The target is the Ig-like domain-containing cytochrome c-type biogenesis protein H of Caballeronia, possibly just one domain of it. Its site consists mostly of loops, flanked by strands and helices, and mixes hydrophobic side chains with serines, threonines and arginines.

Target sequence: MPDLAPYIAQQAQKNIDKTRSIFATGSAASLEVRVRLSPALTQRVRPTDTVFVYALADDGSRMPLAVQRLSANQFPATVYLDDSMSMTPSRRLSDFAHVSIDARVSATGQARPAPGDLTGSSGPVSTKDAGVIEVTIGEFVR

Starting antibody Fv: VH: QVQLQQSDAELVKPGASVKISCKASGYDFETLSMHWVKQKPEQGLEWIGYIIALIDYTKYNEKFKGKATLTADKSSSTAYMQLNSLTSEDSAVYFCKMTGADYWGQGTTLTVSS VL: DIVMTQSQKFMSTSLGNRVSVTCKASQNIKTKVAWFQQKPGQSPKTLIYSASTRHSGVPDRFTGSGSGTDFTLTINNVQSEDLAEYFCQQYYTDDLTFGGGTKLEIK

Computed backbone of the complex, before any changes:
């Protein structure tokens, strides 16, 4: 198998100048996520609202494995989640065979969910074979 | 490109407090844990704690609770560690580092001398 | 706490030799180990993570091995610039712990 690490590193350098971690080098998991807002909800979202896109392990923990942040004016958006975005060193995307990808629009910009925030989830996806993961924000946080 | 720049060396008297800064540039400061590590020449490396600015979360080594306070300023991408009630046992080099070991600050030498 | 033990505090070798630095964890930590090189007056630099994965820009002569509780950093063809202290670190938990270090001297 040809070594693709140099090509991946070159692409990562152009796309990920905002984050870098030793845990993402080589064969680390990389998830491509398309996030969109349900058309029914477009009037409830300001372009400046914060959007969190994050991976959760299926172990009951509420601490995300990886988080990206963007503005609602970027919908529809493609984001990448990988081990370089691990919030803590012990819990990486590549440590789990399956995760769920959630997205949430926050009017307050707070990381903690609030009533009236808008959410969506991919449901369980493979960290190895997922292809493009679709997440549609279409529900309210109660 | 990615850098962790720490504040200058400090010489302080016992009983004082000091606040060491670590300015991150080039990456999303808020979403990753920023760790602090103490190094004394003959005692090796000792983890103090971490902060995740995005969720305003801190975790401390029990040994350093009450001694160290970790804070962050999101707008300046700067993490801070305050050390209180200083004694000679606090004389060390202190490093900030982001998740894992990819990025270490250059270290801040603290000397507590009477 | 997970205790990381480097039983050799000092090692001495000659240029071109092979040396192995060992590190033992007090419990199974799978492959959640990193190795650092630290030269006097400098901050640590990452050599190896995930027990055996070489960090970008690290020469091929540095290799890591092991899983579970026993880990080894091997330096092949030792060069003069390899004069440093070497530490292991576990990240199986977020409460990071470090080995006591091994100082490599070159004769």
């Amino acid at each position: 198998m040809p070594d693709l690490a140099p090509y991946i590193a070159q692409q990562a350098q152009k796309n990920i100048d905002k984050t870098r971690s030793i845990f993402a080098t080589g064969s680390a998991a990389s998830l491509e996520v398309r996030v969109r807002l349900s058309p029914a909800l477009t009037q409830r979202v300001r372009p400046t609202d914060t959007v969190f896109v994050y991976a959760l392990a299926d172990d009951g923990s509420r601490m995300p494995l990886a988080v990206q942040r963007l503005s609602a004016n970027q919908f529809p958006a493609t984001v990448y989640l990988d081990d370089s975005m691990s919030m803590t060193p012990s819990r990486r995307l590549s440590d789990f065979a399956h995760v769920s990808i959630d997205a949430r629009v926050s009017a307050t910009g707070q990381a903690r969910p609030a009533p009236g925030d808008l959410t969506g989830s991919s449901g369980p996806v493979s960290t190895k074979d997922a292809g493009v993961i679709e997440v549609t924000i279409g529900e309210f946080v109660r | 490109q990615v850098q962790l720049q720490q504040s200058d060396a400090e010489l302080v008297k016992p009983g004082a407090s000091v606040k060491i800064s670590c300015k991150a540039s080039g990456y999303d400061f808020e979403t990753l844990s920023m760790h602090w590590v103490k190094q004394k020449p003959e005692q090796g490396l000792e983890w103090i704690g971490y902060i995740i600015a995005l969720i305003d979360y801190t975790k401390y080594n029990e040994k350093f609770k009450g001694k160290a306070t970790l804070t962050a300023d999101k707008s300046s991408s700067t993490a801070y560690m305050q050390l209180n009630s200083l004694t000679s046992e606090d004389s060390a080099v202190y490093f900030c580092k982001m998740t894992g070991a990819d990025y270490w600050g250059q270290g801040t030498t603290l000397t507590v001398s009477s | 706490d997970i205790v990381m033990t480097q039983s050799q505090k000092f090692m001495s070798t000659s240029l071109g030799n092979r040396v192995s630095v060992t590190c033992k964890a007090s419990q199974n930590i799978k492959t959640k180990v990193a190795w650092f090189q630290q030269k006097p007056g400098q901050s640590p630099k990452t050599l190896i993570y995930s027990a055996s994965t070489r960090h970008s820009g690290v020469p091929d002569r540095f290799t890591g091995s092991g899983s579970g509780t026993d880990f080894t950093l091997t330096i092949n063809n030792v060069q003069s610039e390899d004069l440093a202290e070497y530490f292991c670190q576990q990240y199986y938990t977020d409460d990071l712990t470090f080995g006591g270090g091994t100082k490599l001297e070159i004769k």

All structures and binding effects here are computed, not measured, and may be mistaken. Numbering is sequential along each chain. Binder residues carry VH or VL, and unlabelled residues belong to the target.

After VH Y27D/VL D94N, the binder is predicted to show a large loss in affinity relative to the starting design, which remains the running best. VH Y27 in CDR-H1 only grazes T19, whereas VL D94 in CDR-L3 hydrogen-bonds to T88 and S90. The variant has no reliable pose, so its contacts cannot assign the loss to either mutation.

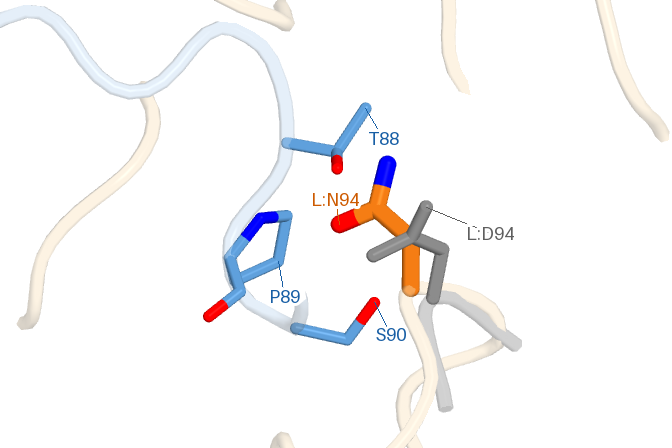
VL D94N overlaid on the earlier pose, with the old side chain gray, the new one orange and target residues T88, P89 and S90 blue. Here and below, any dashes link polar atoms that lie close in one sampled model; only those that persist from model to model count as bonds in the text.

If VH L32K is made, the binder is expected to bind the target better. This CDR-H1 leucine hardly reaches S86 and M87. Lysine lies against F23 and hydrogen-bonds to the backbone of S84 and S86, probably because its long aliphatic stem suits the ring while its amine suits the loop's carbonyls. The mutation is kept.

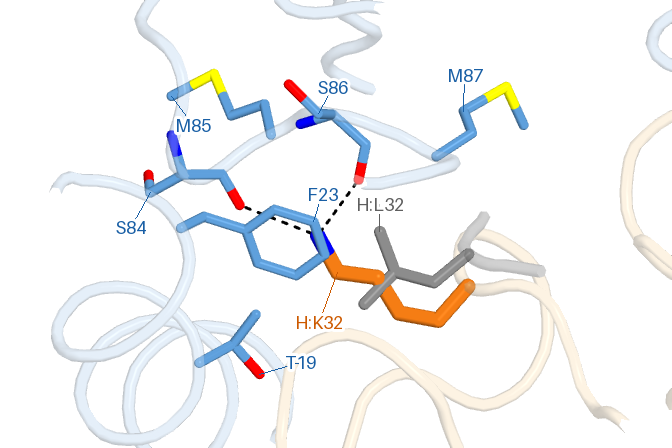
VH L32K with F23, S84, S86 and M87.

The VL D94T variant is predicted to bind more avidly than the running best. Threonine gives up the aspartate's hydrogen bonds to T88 and S90 and rests against R91, while VL Y91 and VL T93 gain backbone hydrogen bonds to S90. The benefit may therefore come from how CDR-L3 as a whole settles against the target. This mutation is carried forward.

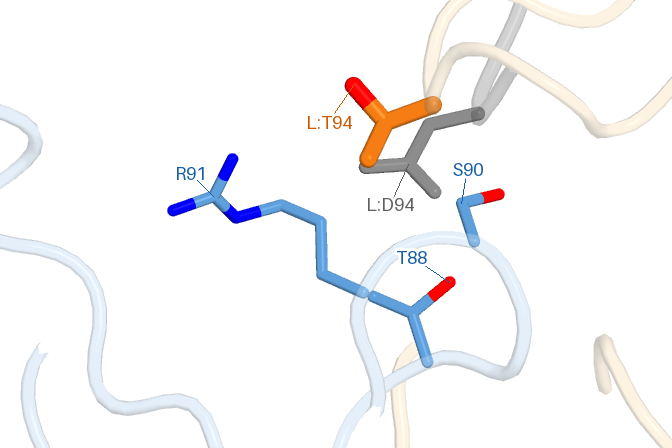
VL D94T with T88, S90 and R91.

The modelled complex with the VH L54N variant is far less tight than that of the running best. The leucine, in CDR-H2, sits against V67 and M87, and with asparagine no dependable pose emerges. A polar amide is presumably a poor partner for this hydrophobic patch, and leucine stays.

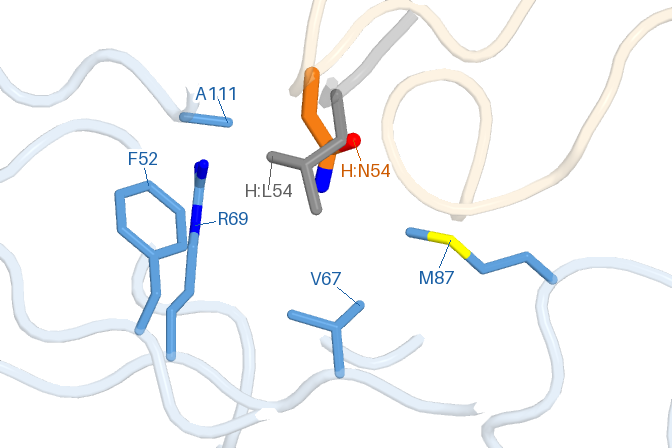
VH L54N overlaid on the earlier pose, with F52, V67, M87 and A111.

After VH D28G/VL Y91G, the binder shows a large predicted loss in affinity, and both mutations are dropped. VH D28 only brushes A12, but VL Y91 packs against P89 and makes a backbone hydrogen bond to S90. The variant cannot be placed reliably. Losing the ring or loosening the loops with glycine could be responsible.

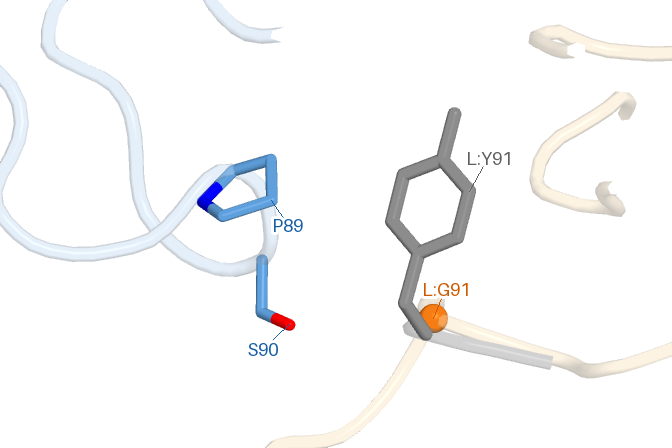
VL Y91G overlaid on the earlier pose, with P89 and S90.

If VL H55F is made, the binder is predicted to bind about equally well. Neither histidine nor phenylalanine holds a lasting target contact from this CDR-L2 position, so the extra hydrophobicity seems to go unused. Histidine is retained.

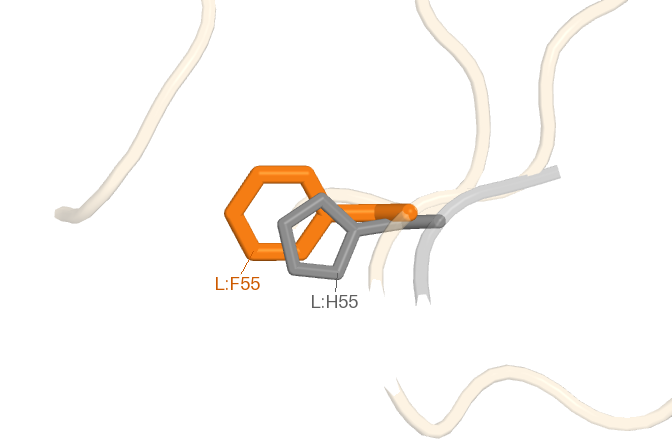
VL H55F, with the old binder overlaid on the new pose and no target residue close enough to draw.

The VH I55F variant is expected to bind more avidly than the running best, and replaces it. Like isoleucine, the CDR-H2 phenylalanine contacts P64, M87 and A111, and it adds a backbone hydrogen bond to R112. The ring may cover this nonpolar surface more fully. Elsewhere, VH D28 gains a salt bridge to R69 and VH S33 loses a hydrogen bond to the M87 backbone.

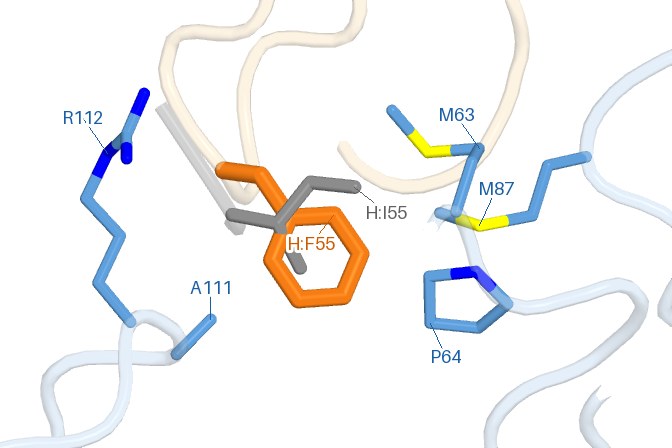
VH I55F with P64, M87, A111 and R112.

The complex with the VH T99V variant is computed to be about as tight as that of the running best. Both similarly shaped side chains lean on P89 from CDR-H3, suggesting that the hydroxyl matters little. VH S33 regains its bond to M87 without evident benefit, and threonine stays.

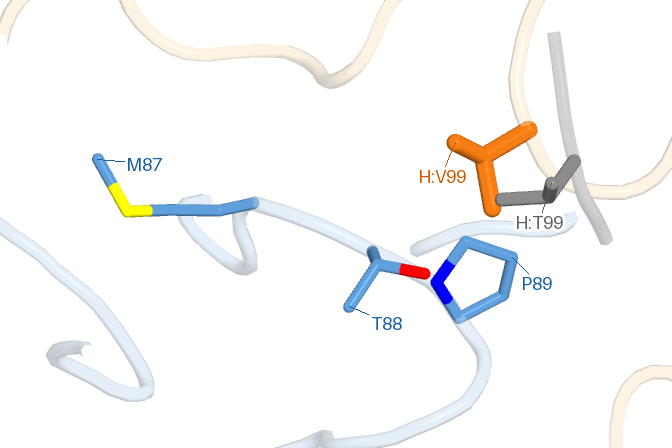
VH T99V with M87, T88 and P89.

After VH L54F, the binder is expected to lose affinity relative to the running best. Leucine contacts V67 and A111, and phenylalanine also reaches F52, R69 and M87, but the salt bridge from VH D28 to R69 disappears. The ring may crowd the patch despite touching more of it. The mutation is discarded.

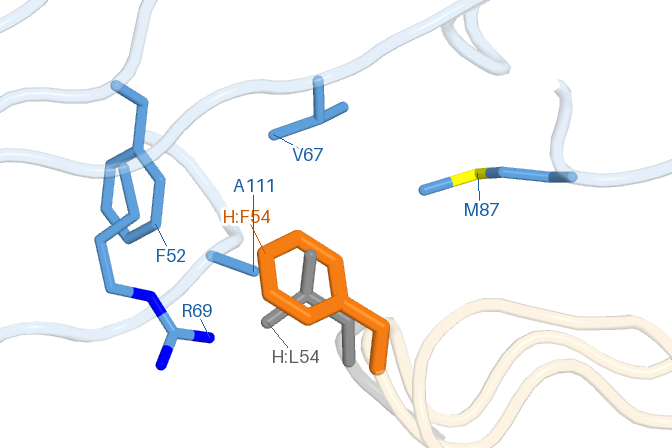
VH L54F with F52, V67, R69, M87 and A111.

If VH K32Q is made, the binder is predicted to bind worse. Glutamine keeps the hydrogen bond to the S86 backbone but loses the one to S84, along with the packing against T19 and F23. The VH D28 salt bridge and the contact of VH M98 with F23 also go. Lysine's reach and charge appear to suit this spot, and it remains.

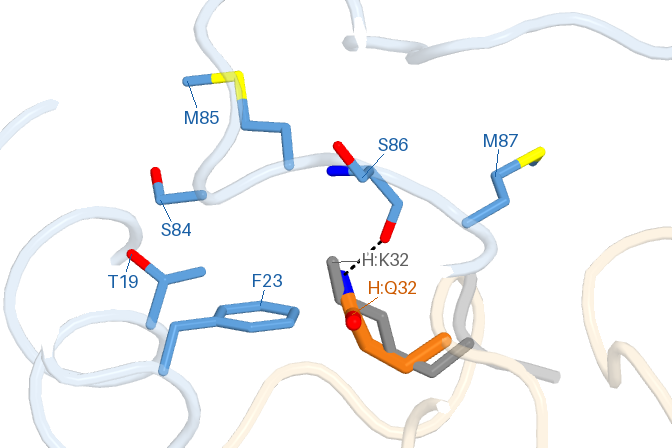
VH K32Q with T19, F23, S84 and S86.

The VH L54N variant, now made with VH F55 in place, is expected to bind far less avidly than the running best. Leucine's packing against V67 and A111 gives way to glancing contact with R69 and A111, and the pose shifts. This again suggests that the patch needs a nonpolar partner, and leucine is kept.

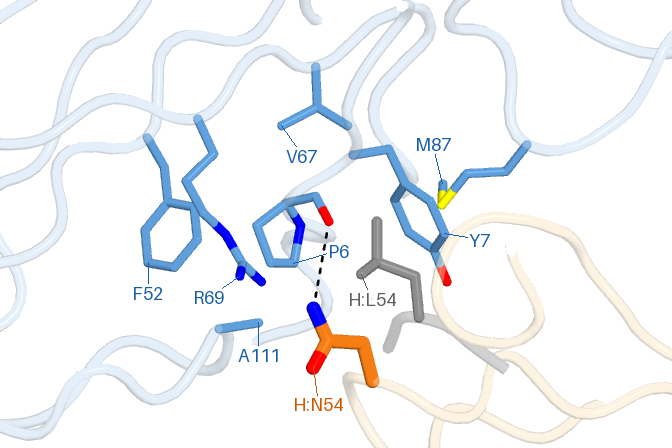
VH L54N with F52, V67, R69 and A111.

The modelled complex with the VH F55M/VH D56N variant is about as tight as that of the running best. Methionine preserves the contacts with P64, M87 and R112 but not A111. VH N56 makes a backbone hydrogen bond to R112, which the aspartate only skims. The changes may offset each other or both matter little, and neither is adopted.

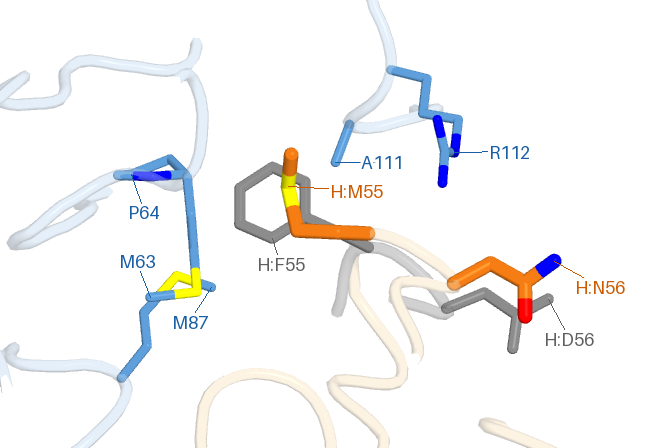
VH F55M/VH D56N with P64, M87, A111 and R112.

After VH Y27D alone, the binder shows rough parity in predicted affinity with the running best, which stays unchanged. Tyrosine's faint contacts with N15 and T19 vanish, the pose shifts, and the VH D28 salt bridge is lost. This tolerance points toward VL D94N, or the combination, as the cause of the first variant's loss, although the background has changed since.

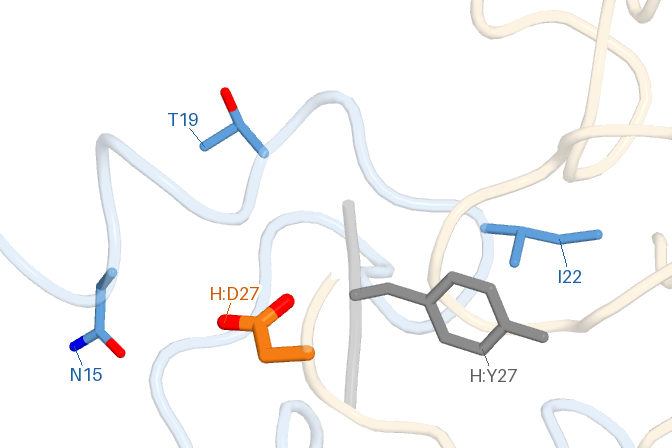
VH Y27D with N15, T19 and I22.

If VL Y91F/VL T94D is made, the binder is expected to bind worse. The restored aspartate hydrogen-bonds to T88 and S90, which threonine now only grazes. However, VL F91 keeps the P89 packing without the backbone bond to S90, and VH K32 loses its bond to S86. The result fits the earlier preference for threonine, though either mutation could contribute. Both are dropped.

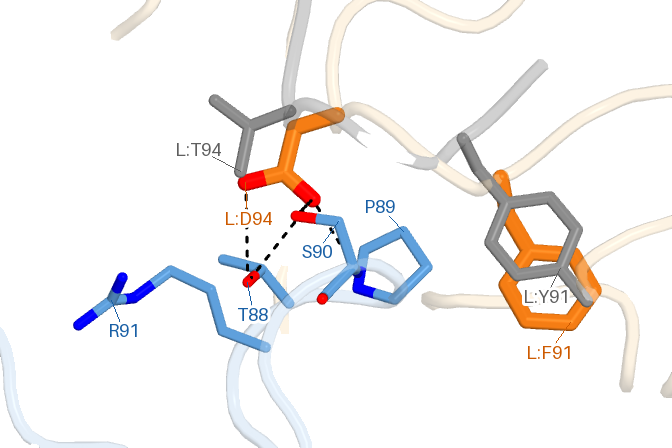
VL Y91F/VL T94D with T88, P89, S90 and R91.

The VH S33Y/VL T53K variant is predicted to bind more avidly than the running best. In CDR-H1, tyrosine retains serine's backbone-to-backbone hydrogen bond with M87 and adds packing against M87 and T88. In CDR-L2, lysine just reaches T25 and G26, where threonine has no stable contact. The VH D28 salt bridge is lost. Added packing is a plausible explanation, but the mutations are not tested separately, and both are carried forward.

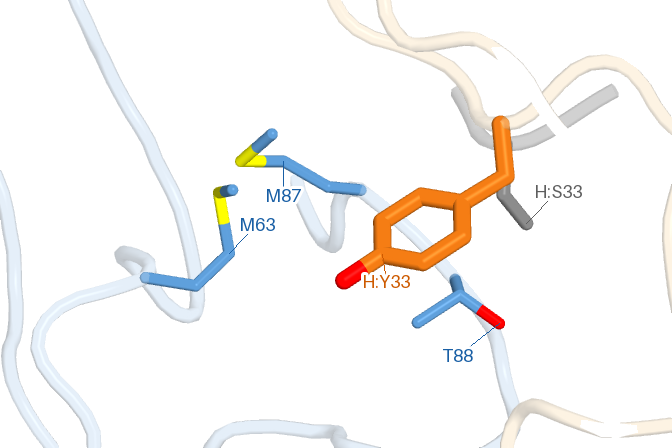
VH S33Y with M63, M87 and T88.

The complex with the VH G100N/VL T93L variant is predicted to be about as tight as that of the running best. In CDR-H3, glycine's marginal contact with P89 is replaced by asparagine packing against F23. VL L93 keeps threonine's bond to S90, as expected for an interaction made through the backbone. Neither mutation is kept.

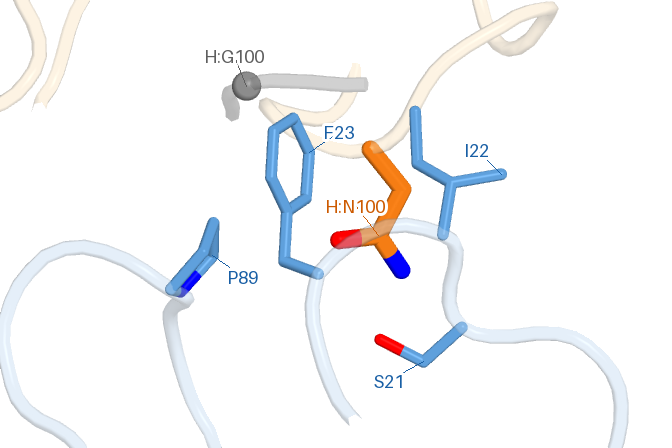
VH G100N with I22, F23 and P89, the old binder overlaid on the new pose.

After VH K32Y/VL K32N, the binder is expected to show a large loss in affinity, and the pair is discarded. VH K32 contacts F23, M87 and the S86 backbone. VL K32, in CDR-L1, bonds to the P89 backbone and forms a salt bridge with D95, despite lying near the like-charged R92. No trustworthy pose emerges for the variant, and losing either lysine's polar interactions could explain this.

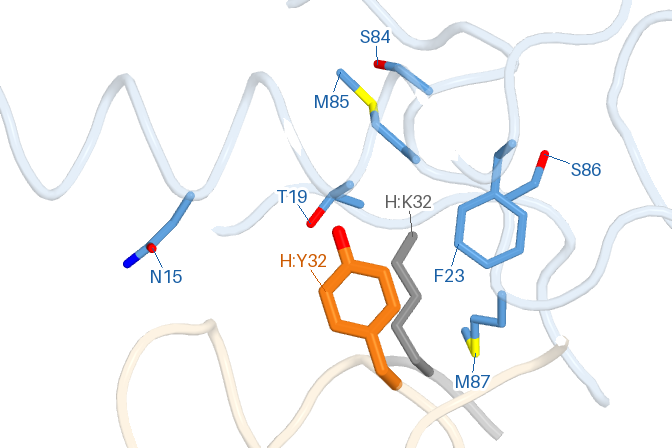
VH K32Y with F23, S84, S86 and M87.

The best design overall combines VH L32K/S33Y/I55F with VL T53K/D94T. It has a confidently modelled interface and is predicted to bind far better than the starting design.

Final sequence: VH: QVQLQQSDAELVKPGASVKISCKASGYDFETKYMHWVKQKPEQGLEWIGYIIALFDYTKYNEKFKGKATLTADKSSSTAYMQLNSLTSEDSAVYFCKMTGADYWGQGTTLTVSS VL: DIVMTQSQKFMSTSLGNRVSVTCKASQNIKTKVAWFQQKPGQSPKTLIYSASKRHSGVPDRFTGSGSGTDFTLTINNVQSEDLAEYFCQQYYTTDLTFGGGTKLEIK

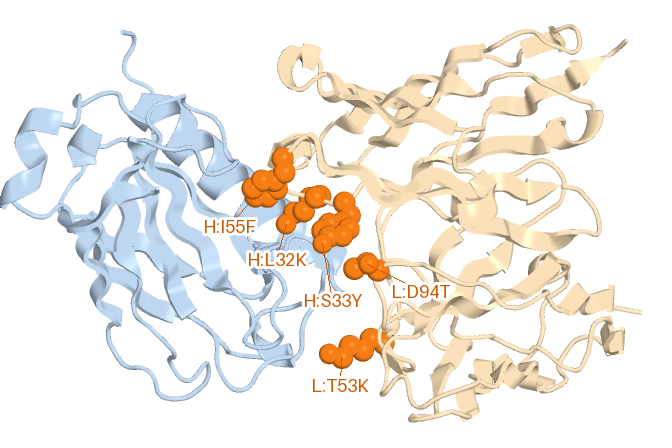
The final complex, with the target pale blue, the binder pale orange and side chains that differ from the start as orange spheres.

The predictions favor a binder that grips the target loop from S84 to S90 and covers the neighbouring hydrophobic patch. Along the loop, they favor lysine at VH 32 to reach the backbone, and threonine over aspartate at VL 94, with CDR-L3 bonding to S90 through its own backbone. Tyrosines at VH 33 and VL 91 supply packing and VL K32 pairs with D95, although none of these is tested alone. On the patch formed by P64, V67, M87 and A111, the preference is for a medium-sized aliphatic side chain at VH 54 and a large nonpolar one at VH 55.

VH 27, VH 99 and VL 55 tolerate the mutations tried, and the salt bridge from VH D28 to R69 appears dispensable. The predictions argue against asparagine or phenylalanine at VH 54 and glutamine at VH 32, and suggest caution about removing the VL 91 ring or placing asparagine at VL 94.